Scientist: The target is DsbD, a thiol-disulfide reductase (cytochrome c-type biogenesis protein) from a hydrothermal vent metagenome, possibly just one domain of it. The binder is a 68-residue minibinder.
Target sequence: MLAYGILLWGLVARGGGDMLAPLSGYGASGTQVEQTHLKFERIKSSNDLDQVLTKANKNNQIVMLDFYADWCISCKELERFVFSNADVVNAMKNAIPLQADVTDNDATDKALMARFNIIGPPAILFFKNGIENRSQRIVGEINAQGYLEHLIKVQ
Starting binder sequence: DPEKELYLYNFVRNYLIIREMLRRLVANAAAGENPDGLTDEEIIARYRLYKRHLRKIPEYMADYAAAN
Where on the target does the binder sit?

Colleague: At the start, nowhere the model can place with confidence. The site that emerges later surrounds the target's W71 and C72. Loops supply D70, V102 to N105, N117 to P122, R137 and V139 to E141; helices supply I73, S74, E77, K110, M113 and R134. It is a greasy, aromatic patch with charges around it. Everything here is computed, not measured: a structure prediction model's scoring of the interface decides whether a change counts as helping or hurting.

Scientist: The starting design is the baseline, then. The first candidate has two replacements, R to E at position 24 in helix 1 and H to M at position 53 in helix 2. Are they worth keeping for binding?

Colleague: Not especially; predicted binding barely changes, so the baseline stays. Neither the old nor the new side chains have a trustworthy placement, so the contacts can't explain the result.

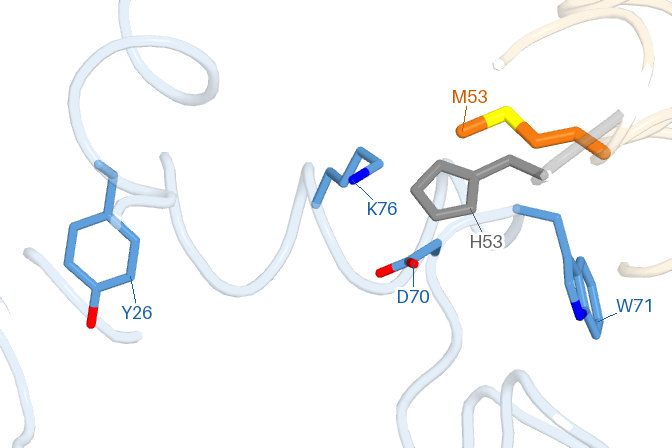
H to M at position 53 near the target's Y26, D70, W71 and K76, with the old side chain in gray, the new one in orange and the target's residues in blue. The close-ups each come from a single predicted structure, whose polar contacts are dashed; only those that persist from model to model count as bonds in the text.

Scientist: Next, A to R at position 30, near the end of helix 1, with Y to F at position 60 in helix 2. True or false: the pair strengthens binding?

Colleague: True, by prediction, and both become part of the baseline. F60 now has a readable place, against the target's W71, V102, N105, M113 and G120, while R30 touches nothing steadily. Losing tyrosine's polar hydroxyl may suit this mostly greasy pocket, though the pair was not separated.

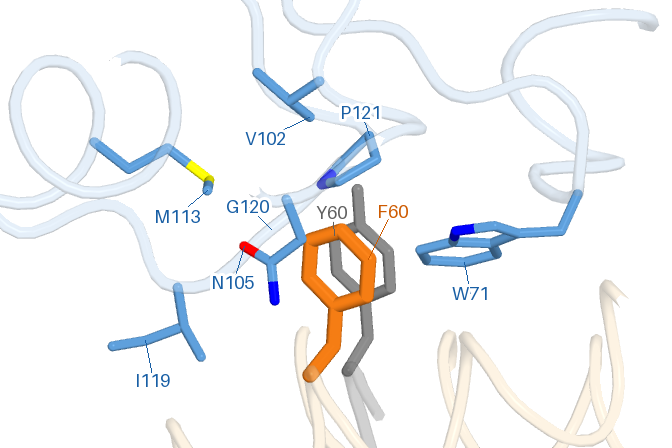
Y to F at position 60, with the target's W71, V102, N105, M113, I119, G120 and P121.

Scientist: On that baseline, E to I at position 33 in the loop and E to S at position 59 in helix 2. Does the binder hold the target more or less avidly?

Colleague: More avidly, the model suggests, and both are carried forward. E59 only grazed the target's N105; S59 hydrogen-bonds to it. I33 makes no steady contact, as E33 didn't. The pose also shifts: binder R52 and K56 gain salt bridges with D70 and D104, while E3 and R13 lose theirs with R137 and E77, and N10 leaves P122. A small polar serine plausibly fits N105 better, but the credit can't be divided.

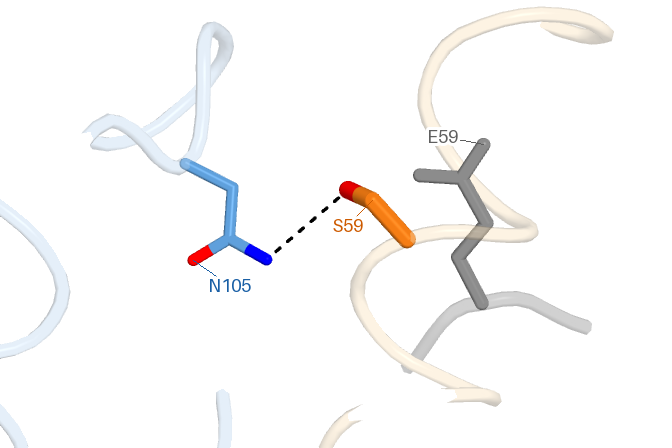
E to S at position 59, beside the target's N105.

Scientist: Now a subtle one, I to L at position 57 in helix 2. Worth keeping?

Colleague: No, binding is predicted to decline, so I57 stays. Both side chains pack on the target's W71, but with leucine the pose shifts and F60 loses P121. The two are equally greasy, so the difference in branching may be what matters.

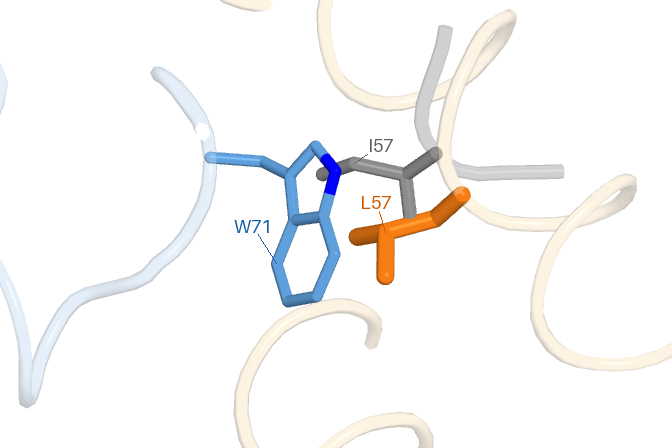
I to L at position 57, against the target's W71.

Scientist: L to R at position 16 in helix 1 trades grease for charge. True or false: it strengthens binding?

Colleague: False; binding is essentially unchanged in the prediction, and L16 remains. Neither side chain has a steady target contact, which fits a neutral result. The shifted pose gives E3 a salt bridge with the target's R137, without visible benefit.

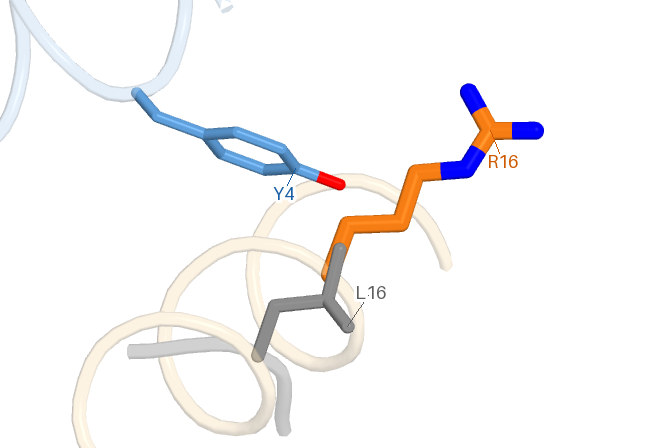
L to R at position 16, with the target's Y4.

Scientist: Two in helix 1: F to L at position 11 and R to Y at position 13. More or less avid?

Colleague: Less avid, by the model's estimate, and the baseline is kept. F11 packs on the target's W71, I119 and G120; L11 keeps only W71. R13 merely brushed L7 and S74, and Y13 moves onto G5. Binder Y7 gains hydrogen bonds to the backbone of I119 and G120, yet they don't rescue the candidate. Leucine's smaller, non-aromatic side chain may fill the space less well, but either replacement could be to blame.

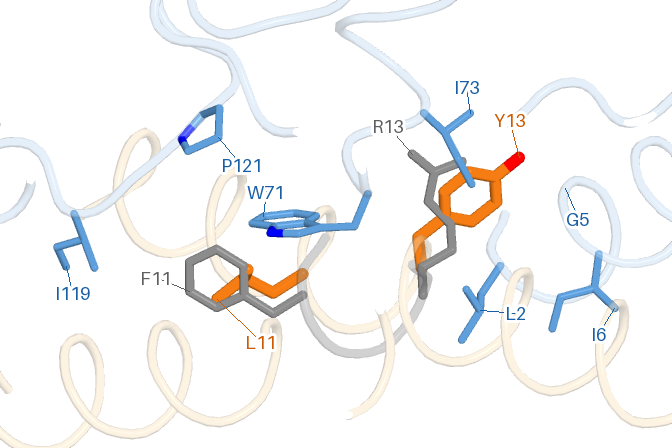
R to Y at position 13 and F to L at position 11, with the target's L2, G5, I6, W71, I73, I119 and P121.

Scientist: In helix 2, K to E at position 56 and D to L at position 63. Would you keep them?

Colleague: No, binding is expected to weaken, so both originals stay. K56 forms a salt bridge with the target's D104, and E56 loses it. D63 hydrogen-bonds to N105 and pairs with K110, whereas L63 only packs on K110. Losing matched charges at both positions is a likely reason, though their shares are unknown.

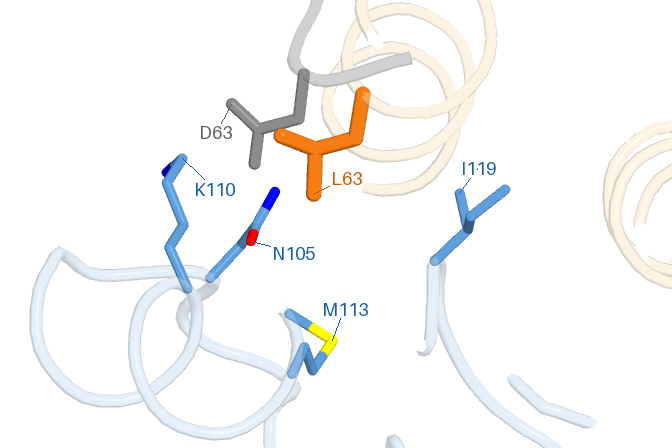
D to L at position 63, with the target's N105, K110, M113 and I119.

Scientist: A single replacement, N to S at position 14 in helix 1. True or false: it strengthens binding?

Colleague: True, and by a large margin in the prediction; S14 joins the baseline. Like N14, it packs on the target's W71 and hydrogen-bonds to the backbone of I73, though it gives up packing on I73 itself. As the pose shifts, N10 gains a hydrogen bond to S74 and packing on P122, and R13 regains its salt bridge with E77; R52 loses D70. The smaller side chain may allow a better fit of helix 1.

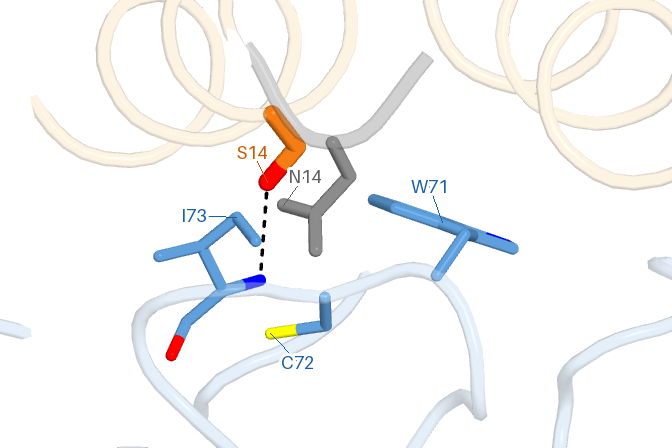
N to S at position 14, with the target's W71, C72 and I73.

Scientist: On the S14 baseline, R to K at position 52 and H to Y at position 53, both in helix 2. More or less avid?

Colleague: Apparently neither; predicted binding looks unchanged, and the baseline stands. K52 gains a salt bridge with the target's D104, where R52 had no steady contact. Y53 keeps H53's packing on D70 and W71 and adds L20. D104 already has K56 as a partner, so a second positive charge may add little.

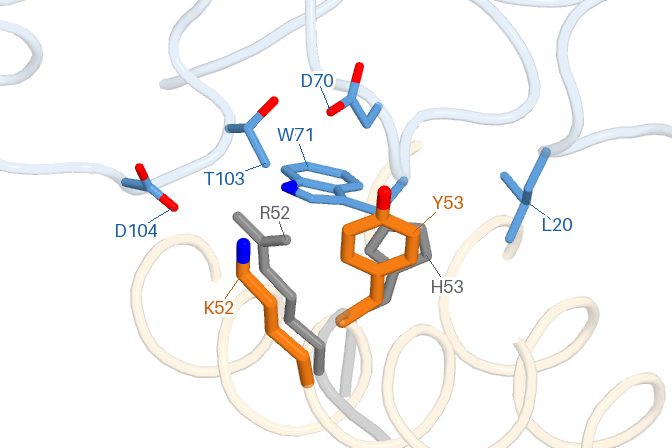
H to Y at position 53 and R to K at position 52, with the target's L20, D70, W71, T103 and D104.

Scientist: L to G at position 8 and R to I at position 23, both in helix 1. Worth keeping?

Colleague: Not especially; the model sees almost no change in binding, so neither is adopted. None of the four side chains touches the target steadily, which probably explains it, although the pose shifts a little.

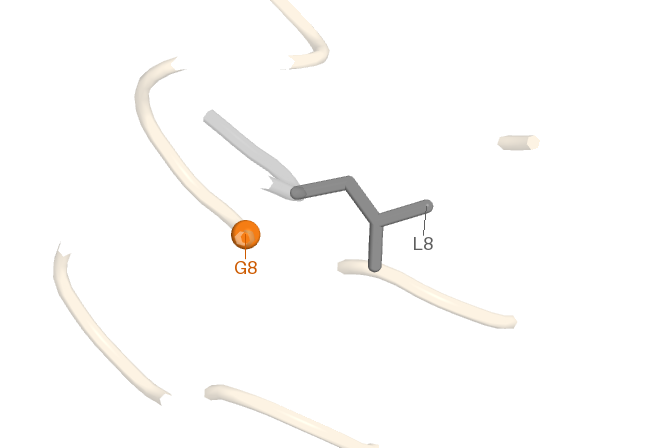
L to G at position 8, with no target residue close enough to be drawn.

Scientist: K to L at position 4, again with F to L at position 11, in helix 1. True or false: this strengthens binding?

Colleague: False; binding is predicted to get weaker, and K4 and F11 stay. L4 gains packing on the target's I119, but L11 again keeps W71 and loses I119 and G120. Y7 leaves I118 and V139 for P121, and F60 loses M113. The smaller side chain at 11 is again a plausible cause, still not isolated.

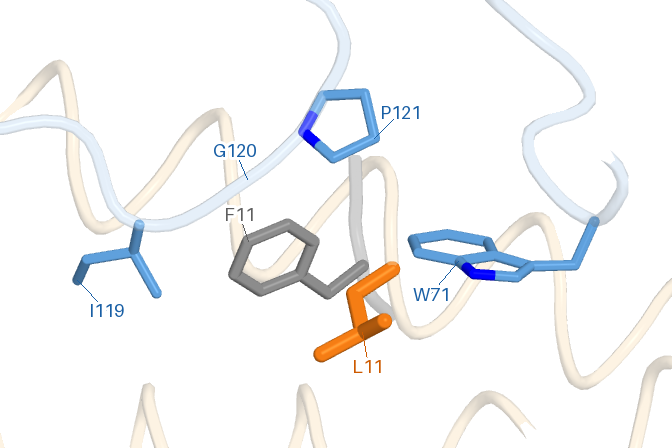
F to L at position 11, with the target's W71, I119, G120 and P121.

Scientist: R to Y at position 46 in helix 2, on its own. More or less avid?

Colleague: Much less avid, according to the prediction, so R46 is kept. R46 has no steady target contact. Y46 packs on I119 and V139 and hydrogen-bonds to the backbone of I119, but the whole binder takes a different pose. A bulky aromatic here may compete for the surface that helix 1 uses.

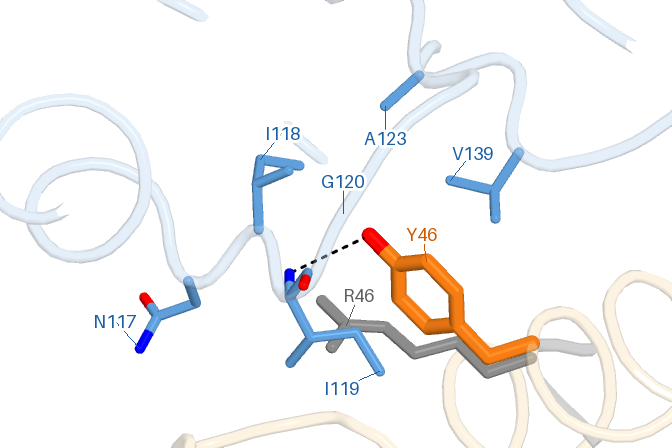
R to Y at position 46, the old binder laid onto the new pose, with the target's N117, I118, I119, G120, A123 and V139.

Scientist: A milder change there, R to K at position 46, along with H to R at position 53. Worth keeping?

Colleague: Not especially; binding barely moves in the prediction, and the baseline is unchanged. K46, like R46, touches nothing steadily. R53 keeps the packing on the target's D70 and W71 and adds a salt bridge and a backbone hydrogen bond at D70. It also sits near K76, and that like charge may offset the gain.

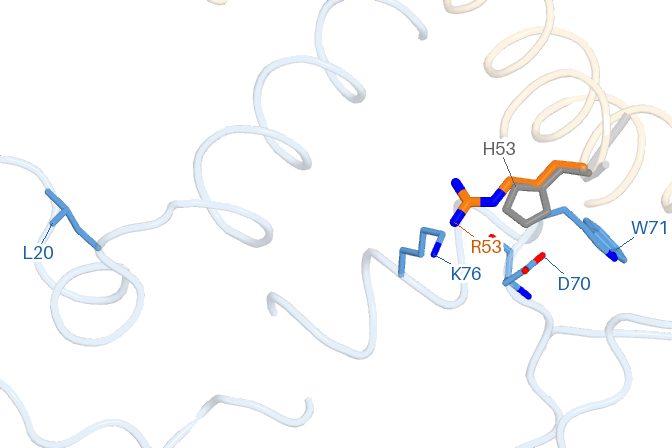
H to R at position 53, with the target's L20, D70, W71 and K76.

Scientist: F to L at position 11 with F to Y at position 60, one in each helix. True or false: the pair strengthens binding?

Colleague: False; the model expects weaker binding, and both phenylalanines stay. L11 loses I119 and G120 once more. Y60 hydrogen-bonds to the backbone of the target's V102 but no longer packs on V102 or G120. Less greasy contact at both positions probably costs more than one hydrogen bond returns, though the two effects are mixed.

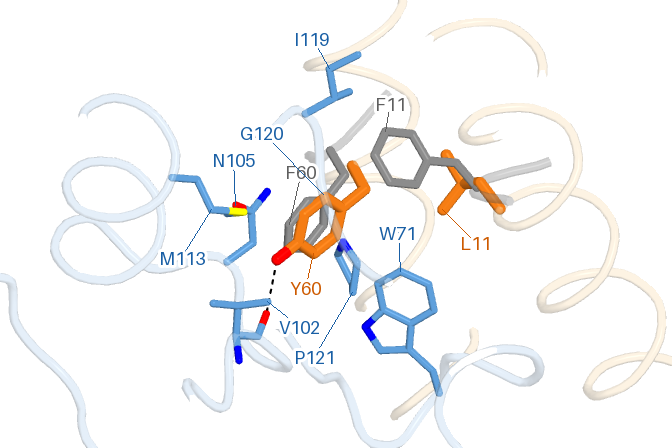
F to Y at position 60 and F to L at position 11, with the target's W71, V102, N105, M113, I119, G120 and P121.

Scientist: E to L at position 3 and F to Y at position 11, both in helix 1. Which way does avidity go?

Colleague: Sharply down, by prediction, so the baseline holds. L3 still packs on the target's V139 but loses E3's salt bridge with R134. Y11 keeps W71 and loses I119 and G120, and Y7 loses I118. A lost charge pair and a polar hydroxyl in a greasy spot could each contribute.

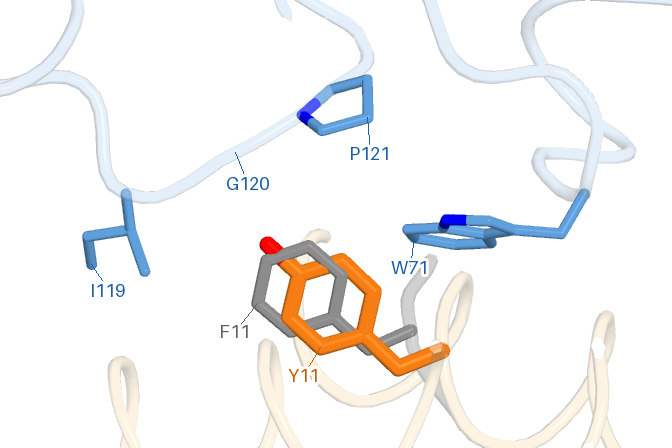
F to Y at position 11, with the target's W71, I119, G120 and P121.

Scientist: N to A at position 10 in helix 1. Worth keeping?

Colleague: Not especially; predicted binding is about the same, and N10 remains. A10 loses the hydrogen bond to the target's S74 but still packs on P122. Elsewhere F11 gains P121 and R13 gains a salt bridge with E141, which may compensate.

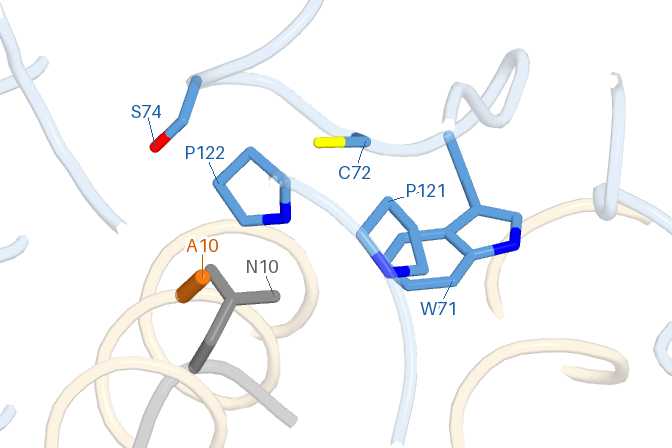
N to A at position 10, with the target's W71, C72, S74, P121 and P122.

Scientist: H to Y at position 53 alone. True or false: it strengthens binding?

Colleague: False; binding is essentially unchanged in the model, so H53 stays. Y53 holds the same packing on the target's D70 and W71 and adds P22. Two aromatic rings doing much the same job would fit that result.

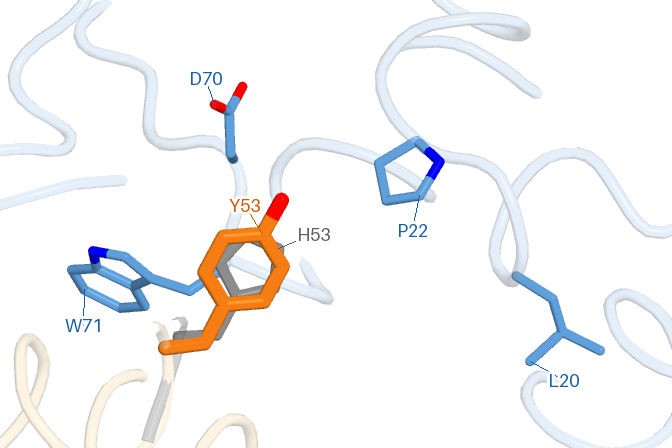
H to Y at position 53, with the target's L20, P22, D70 and W71.

Scientist: In helix 1, S to D at position 14 and L to F at position 16. More or less avid?

Colleague: Far less avid, the prediction says, and the baseline is retained. D14 keeps S14's contacts and adds packing on the target's I73; F16, like L16, touches nothing steadily. But N10 loses S74, and R13 swaps E77 for E141. The new negative charge at 14 may be unwelcome, yet the contacts don't settle it, and the pair is unseparated.

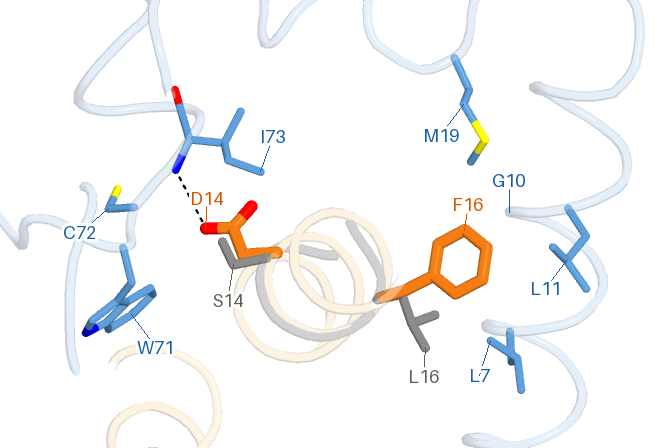
S to D at position 14 and L to F at position 16, the old binder laid onto the new pose, with the target's L7, G10, L11, M19, W71, C72 and I73.

Scientist: Which design comes out best overall?

Colleague: The baseline that gained S14, which also carries R30, I33, S59 and F60. It is predicted to bind far better than the starting design, in a confident pose.
Best design: DPEKELYLYNFVRSYLIIREMLRRLVANARAGINPDGLTDEEIIARYRLYKRHLRKIPSFMADYAAAN

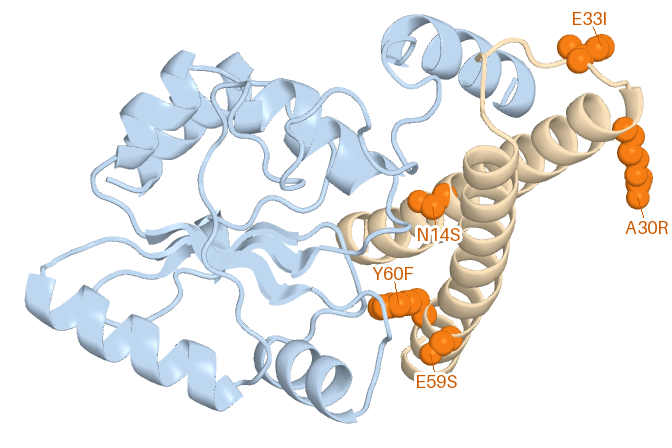
The whole final complex, target in pale blue and binder in pale orange, with the side chains that differ from the start as orange spheres.

Scientist: So what does this target want from a binder?

Colleague: The predictions favor a greasy, aromatic core around W71. Position 60 wants phenylalanine, and so does 11: leucine or tyrosine at 11 always came with weaker predicted binding, though never tested alone. Position 57 prefers isoleucine to leucine. Position 14 wants something small and uncharged: serine clearly beats asparagine, while aspartate is suspect but came with another change.

Around that core, match charges: K56 with D104, D63 with K110, E3 with R134. Serine at 59 suits N105. The evidence for these comes from paired replacements, so hold it more loosely. Avoid tyrosine at 46, which moves the whole binder.

Position 53 is tolerant, and 10 can lose its hydrogen bond at no predicted cost. Above all, don't just count contacts: several candidates gained some and were still predicted to bind no better, or worse.